The target is a YheE family protein from Bacillaceae.

Target sequence: MLVHFQYKPLSVHGRKQKWSFSCYFEGRFVAGTYHYDGSILWQNAPHDINKQLQLEKSIHDLMLYHVYEAEQHI

Starting nanobody sequence: EVQLVESGGGVVQPGGSLRLSCAASGFTFSYATMYWYRQAAGIERELIASINGNGGTNYVDSVKGRFTISRDNSENTMYLQMNSLRAEDTGLYYCAKQNFNLELGRYPGGDLDYWGQGTLVTVSS

Every structure and every verdict on binding below comes from computation, not from experiment.

Q: What happens with Y31D/G105A, edits in the nanobody's CDR1 and CDR3?

A: The calculation is indifferent, and the starting design remains the incumbent. Tyr31 lies against target His35 and Leu41; Asp31 keeps the histidine and trades the leucine for a salt bridge to target Lys18. Position 105 only grazes the target either way. Hydrogen bonds are gained and lost elsewhere, so the changes may cancel.

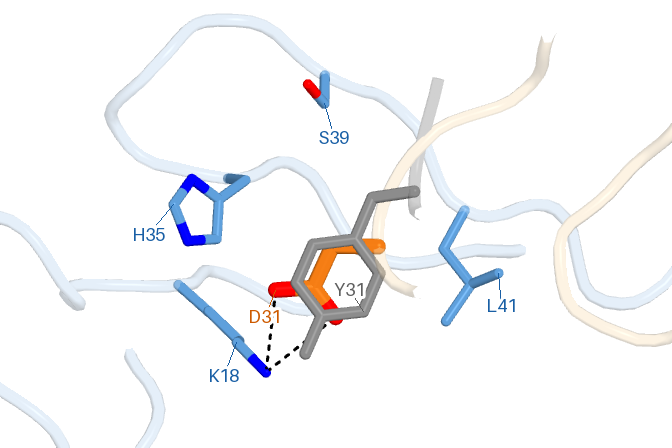
Y31D beside target Lys18, His35 and Leu41, with the old side chain gray, the new one orange and target residues blue. Here and below, any dashes link polar atoms that lie close in one sampled model; some don't hold up in repeat predictions, and the text doesn't count them.

Q: How does N54I/G105V, with hydrophobic side chains in CDR2 and CDR3, fare?

A: It is disfavored, and no reliable binding pose emerges. The binder's Asn54 hydrogen-bonds to the backbone of target Trp42, which an isoleucine side chain cannot do. That is a plausible cost, though valine may also restrict the loop at Gly105.

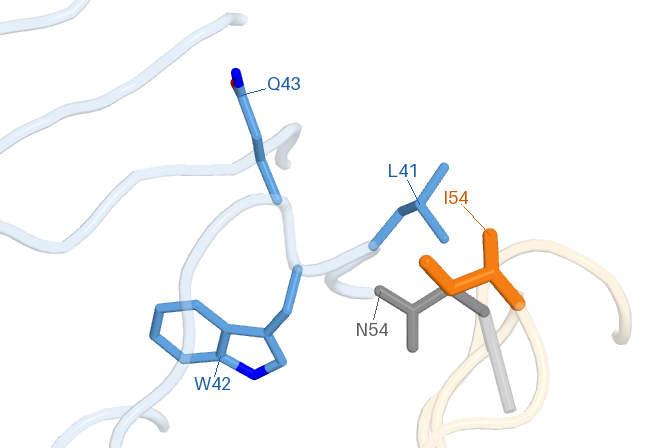
N54I near target Leu41, Trp42 and Gln43.

Q: And N58T/L112P, again in CDR2 and CDR3?

A: The calculation disfavors this variant and cannot place it confidently. Asn58 hydrogen-bonds to the target's Gln52 and His47 backbone while touching its Ile49, and the shorter threonine may not reach them all. The binder's Leu112 has no steady contact, but proline there could reshape CDR3.

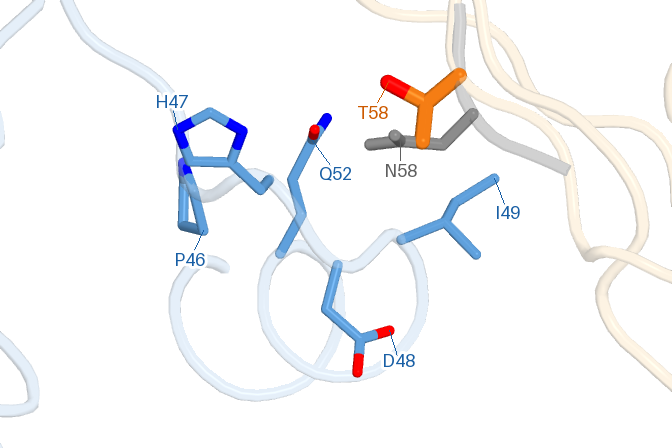
N58T near target His47, Ile49 and Gln52.

Q: Suppose F100L/L104Y removes one aromatic ring from CDR3 and adds another?

A: The pair is disfavored, with its pose uncertain. Phe100 rests against target Tyr34, His60 and Leu64, whereas Leu104 merely brushes target Tyr68. A ring at the margin probably cannot replace one within the interface.

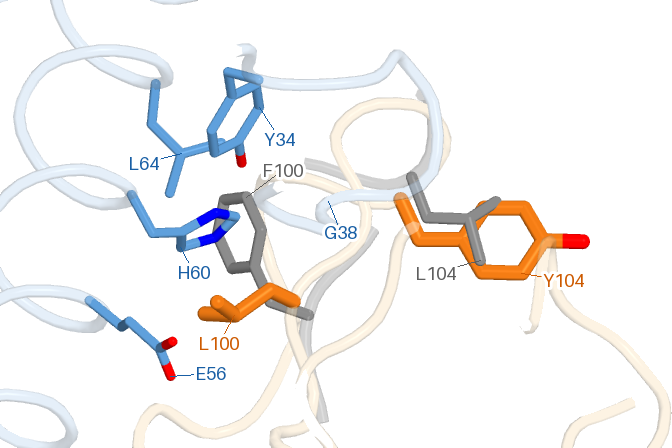
F100L/L104Y with target Tyr34, His60 and Leu64.

Q: What if T28V/N52L/N54L makes three polar residues in CDR1 and CDR2 nonpolar?

A: This is disfavored, and no convincing complex results. Thr28, Asn52 and Asn54 hydrogen-bond to the target's Asp37, Gln52 and Trp42 backbone, respectively. None of the new side chains can do so, which likely leaves polar partners unsatisfied.

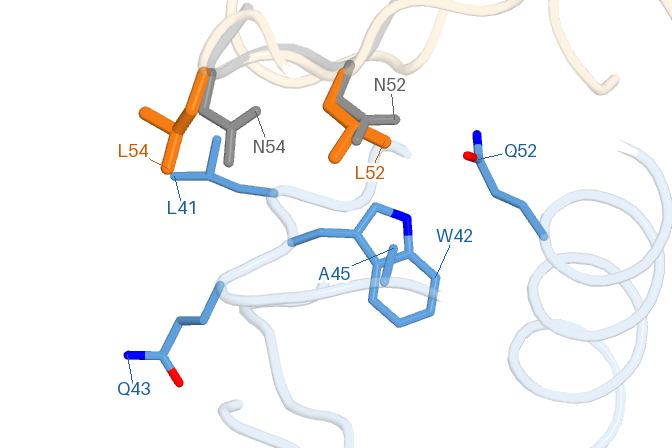
N52L/N54L near target Trp42, Gln43 and Gln52.

Q: Where does T33R/L104I, in CDR1 and CDR3, land?

A: The calculation disfavors it and finds no dependable pose. Thr33 hydrogen-bonds to target Glu56. Arginine complements that charge but may be too long for the space. The change at peripheral position 104 looks milder, though its share is unknown.

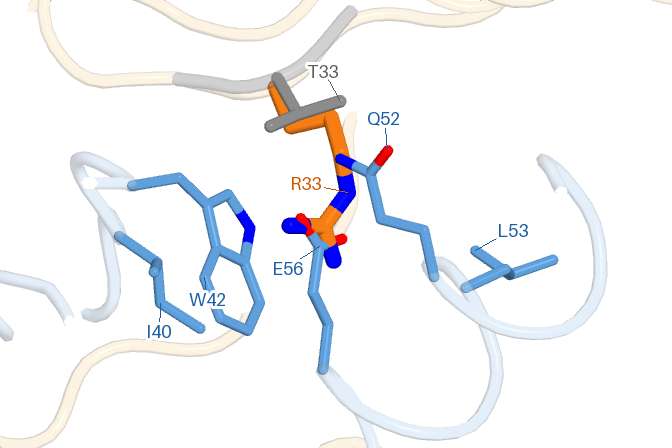
T33R, laid onto the earlier design's pose, near target Trp42, Leu53 and Glu56.

Q: What about T28S/N58Y, shrinking a CDR1 side chain and enlarging one in CDR2?

A: It is disfavored, and its placement is unresolved. Serine could in principle keep Thr28's hydrogen bond to target Asp37. Suspicion therefore leans toward the bulky tyrosine, which may not reproduce Asn58's bonds to target His47 and Gln52.

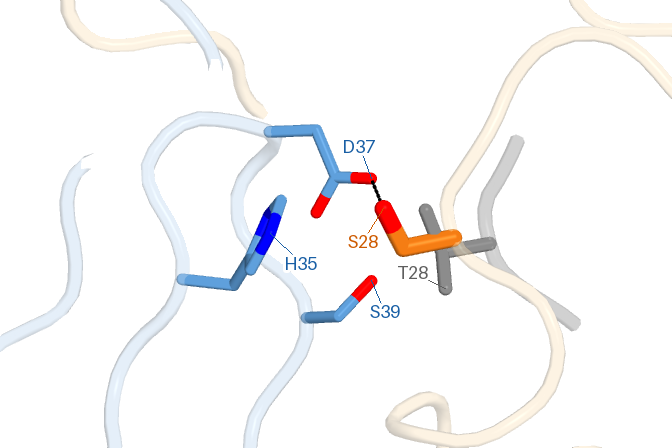
T28S near target His35, Asp37 and Ser39.

Q: How does CDR3 respond to L102P/D113F?

A: The calculation favors this variant, which becomes the incumbent. Leu102 nestles among target Trp19, Tyr34, Tyr36, Met63 and Val67, with a backbone hydrogen bond to that Tyr36. Proline, lacking a backbone NH, gives these up and meets target Asp37, Gly38 and Tyr68.

Where Asp113 has no steady partner, Phe113 covers target Leu53, a natural hydrophobic match. The binder's Glu103 also gains a salt bridge to target Arg15, while its Thr28 and Thr33 lose hydrogen bonds. New packing or a stiffer loop may outweigh the losses, but neither edit is isolated.

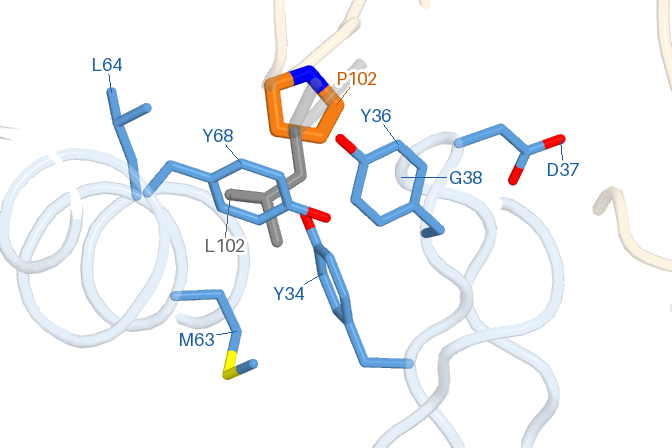
L102P among target Tyr36, Asp37, Gly38 and Tyr68.

Q: What comes of Y31F/Y35R/G110D, two edits in CDR1 and one in CDR3?

A: It is strongly favored, and all three edits carry forward. Tyr35 touches target Leu53 and hydrogen-bonds to target Glu56; Arg35 instead forms a salt bridge with that glutamate. Phe31 retains the contact with target His35, and position 110 has no steady partner before or after. The charge pair is the likeliest explanation, although the edits arrive together.

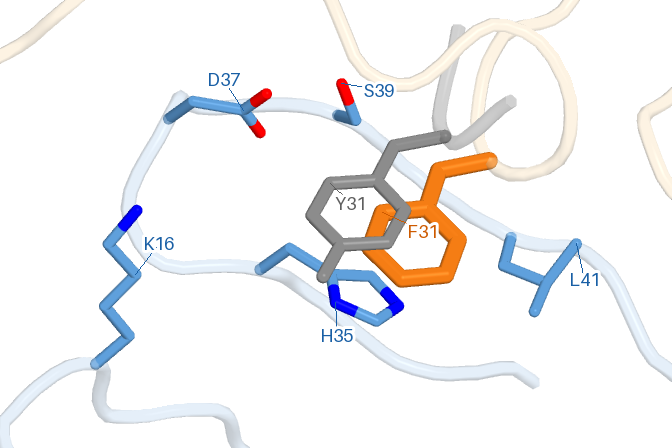
Y31F near target His35, Asp37 and Leu41.

Q: What does F31M/S50P/F100Y, one edit per CDR, do?

A: The calculation strongly disfavors it. The pose shifts, and Met31 leaves target His35 for target Leu41, Trp42 and Gln43. Pro50 adds target Leu53 to serine's contact with target Ile49, but Tyr100 loses Phe100's hold on target His60. The binder's Asn52 and Asn54 also let go of target Trp42. The new contacts apparently cannot repay the old ones.

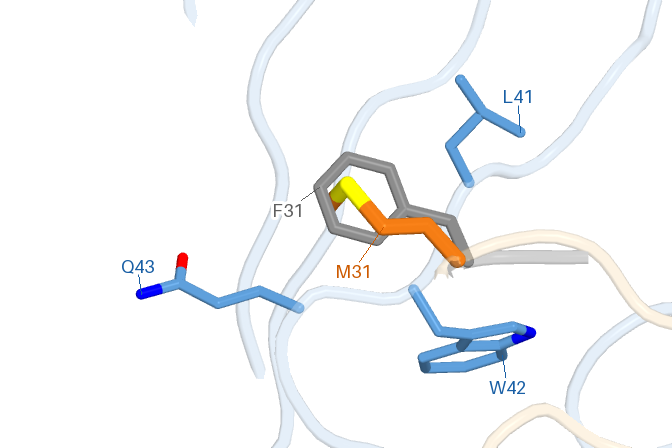
F31M near target Leu41, Trp42 and Gln43, with the old binder laid onto the new pose.

Q: Suppose R35H/Q98Y puts rings into CDR1 and CDR3?

A: This variant is heavily disfavored and has no trustworthy pose. Histidine, shorter and mostly neutral, is unlikely to preserve Arg35's salt bridge to target Glu56. Tyrosine may also crowd the spot where Gln98 hydrogen-bonds to target His60.

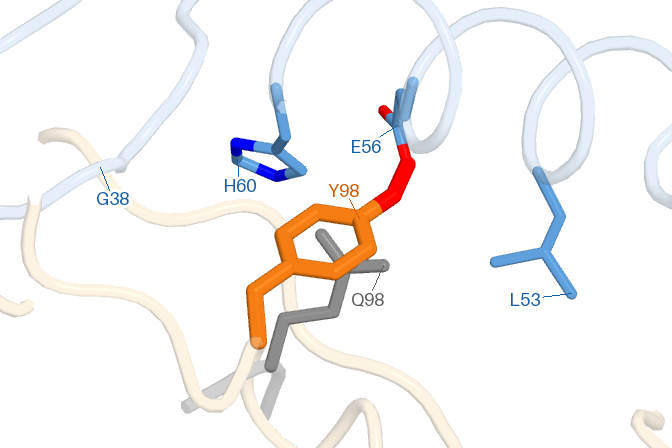
Q98Y near target Leu53, Glu56 and His60.

Q: How about N58L/P108Q, in CDR2 and CDR3?

A: It is roughly a tie, so the incumbent stays. Leu58 gives up asparagine's hydrogen bonds yet lies against target His47, Ile49 and Gln52. Gln108 loses proline's contacts with target Lys57 and His60. Leucine resembles asparagine in shape more than threonine or tyrosine does, so fit may matter more than polarity at binder position 58.

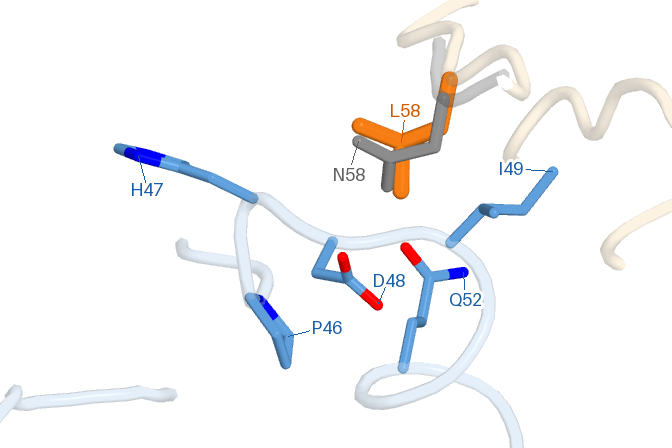
N58L beside target His47, Ile49 and Gln52.

Q: What follows from F100H/P102I, both in CDR3?

A: The calculation disfavors it by a wide margin. His100 keeps phenylalanine's contact with target His60, adding target Lys57 and a backbone bond to target Gly38. Ile102 leaves proline's partner, target Tyr68, for the hydrophobic patch around target Trp19 and Met63. The binder's Asn58 and Gln98 each lose a hydrogen bond, but with so much gained, the contacts do not explain the result.

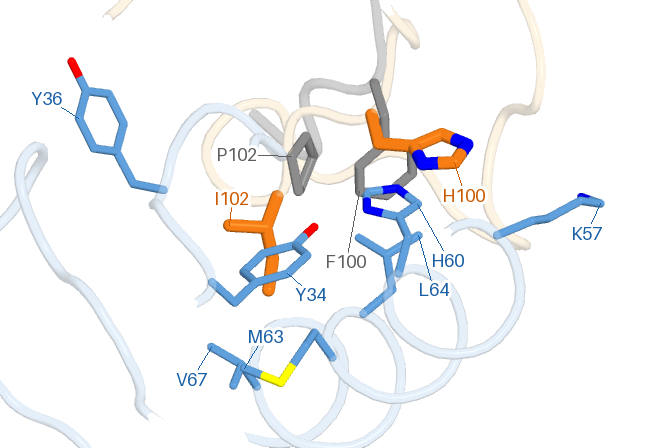
F100H/P102I with target Tyr34, Tyr36, His60 and Met63.

Q: And S50L/G56S, within CDR2?

A: This pair is favored and joins the incumbent. Ser50 touches only target Ile49, while Leu50 reaches target Gln52 too, and the binder's framework Val60 now meets that isoleucine. The binder's Asn58 rearranges its hydrogen bonding, and its position 56 has no steady contact either way. Better hydrophobic cover for target Ile49 is a reasonable inference.

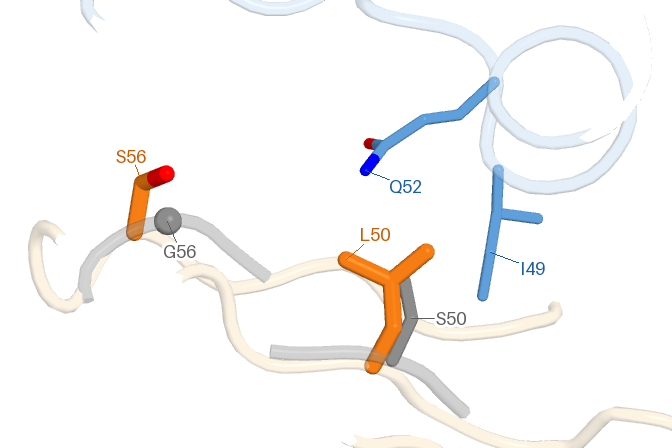
S50L/G56S with target Ile49 and Gln52.

Q: What if R35Y/L50S restores two starting residues?

A: It is strongly disfavored. Tyr35 regains target Leu53 but offers target Glu56 a hydrogen bond in place of the salt bridge. Ser50 loses target Gln52, and the binder's Val60 leaves target Ile49. Arg35 and Leu50 evidently matter, though their shares cannot be separated.

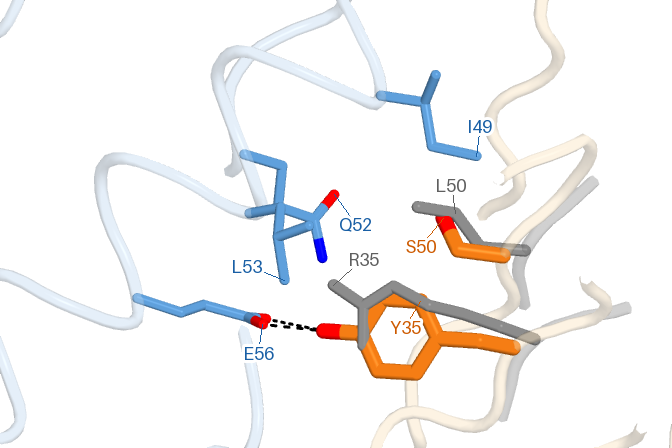
R35Y/L50S with target Ile49, Gln52, Leu53 and Glu56.

Q: How does R35Y/L50S/N101P, which adds a CDR3 proline to those edits, compare with the incumbent?

A: The calculation strongly disfavors it. Besides removing the arginine and leucine, it replaces Asn101, which rests on target Asp37. Unlike the previous variant, this one cannot be placed with confidence, suggesting that proline at 101 disturbs the loop.

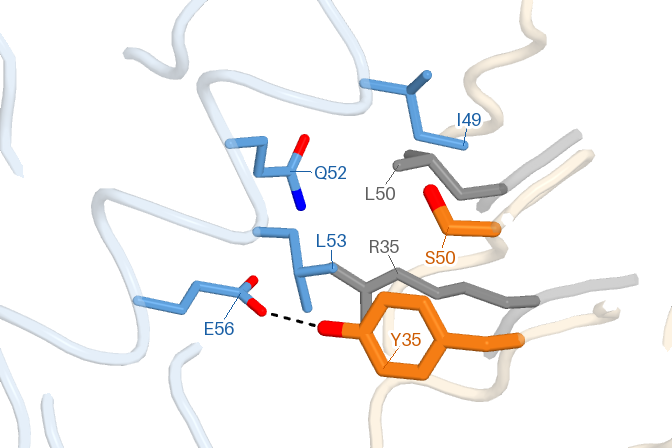
The R35Y/L50S edits of this variant near target Ile49, Gln52, Leu53 and Glu56.

Q: What about R35Y/P102L, a different pair of starting residues?

A: It is heavily disfavored. Leu102 leaves target Gly38 and Tyr68 and recovers its hydrophobic patch and backbone bond to target Tyr36. Tyr35 again replaces the salt bridge to target Glu56 with a hydrogen bond. The lost charge, the lost proline or both may be responsible.

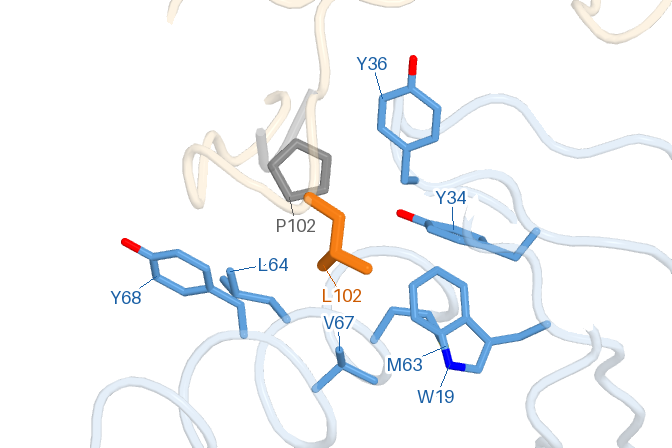
P102L among target Trp19, Tyr36, Met63 and Tyr68.

The best design overall carries Y31F/Y35R/S50L/G56S/L102P/G110D/D113F. The calculation strongly favors it over the start, and its interface is predicted with confidence.

Final sequence: EVQLVESGGGVVQPGGSLRLSCAASGFTFSFATMRWYRQAAGIERELIALINGNGSTNYVDSVKGRFTISRDNSENTMYLQMNSLRAEDTGLYYCAKQNFNPELGRYPGDDLFYWGQGTLVTVSS

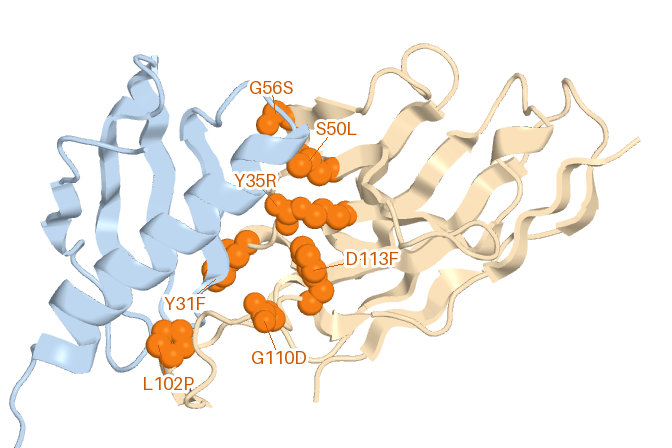
The final complex, with the target pale blue, the binder pale orange and side chains that differ from the start as orange spheres.

For this target, the predictions favor a long, positive side chain at binder position 35, facing target Glu56. Every variant that removes Arg35 is strongly disfavored, although each carries other edits. They also favor hydrophobic cover for the target's helix: the binder's Leu47, Leu50 and Val60 around target Ile49, and Phe113 on target Leu53.

Around these, the preferred binder keeps compact polar groups, with Asn52 bonding to target Gln52, Asn54 to the backbone of target Trp42, and Gln98 to target Glu56 and His60. Binder position 58 appears to accept asparagine or leucine. In CDR3, the predictions prefer Phe100 on target His60, Asn101 on target Asp37, and Pro102 against target Gly38 and Tyr68.

They discourage variants that make Asn52 or Asn54 nonpolar, put bulky residues at binder positions 33, 58 or 98, replace Phe100, or place proline at binder positions 50 or 101. Nor do they reward contact for its own sake: designs that fill the patch around target Trp19 from binder position 102 fall behind those with proline there.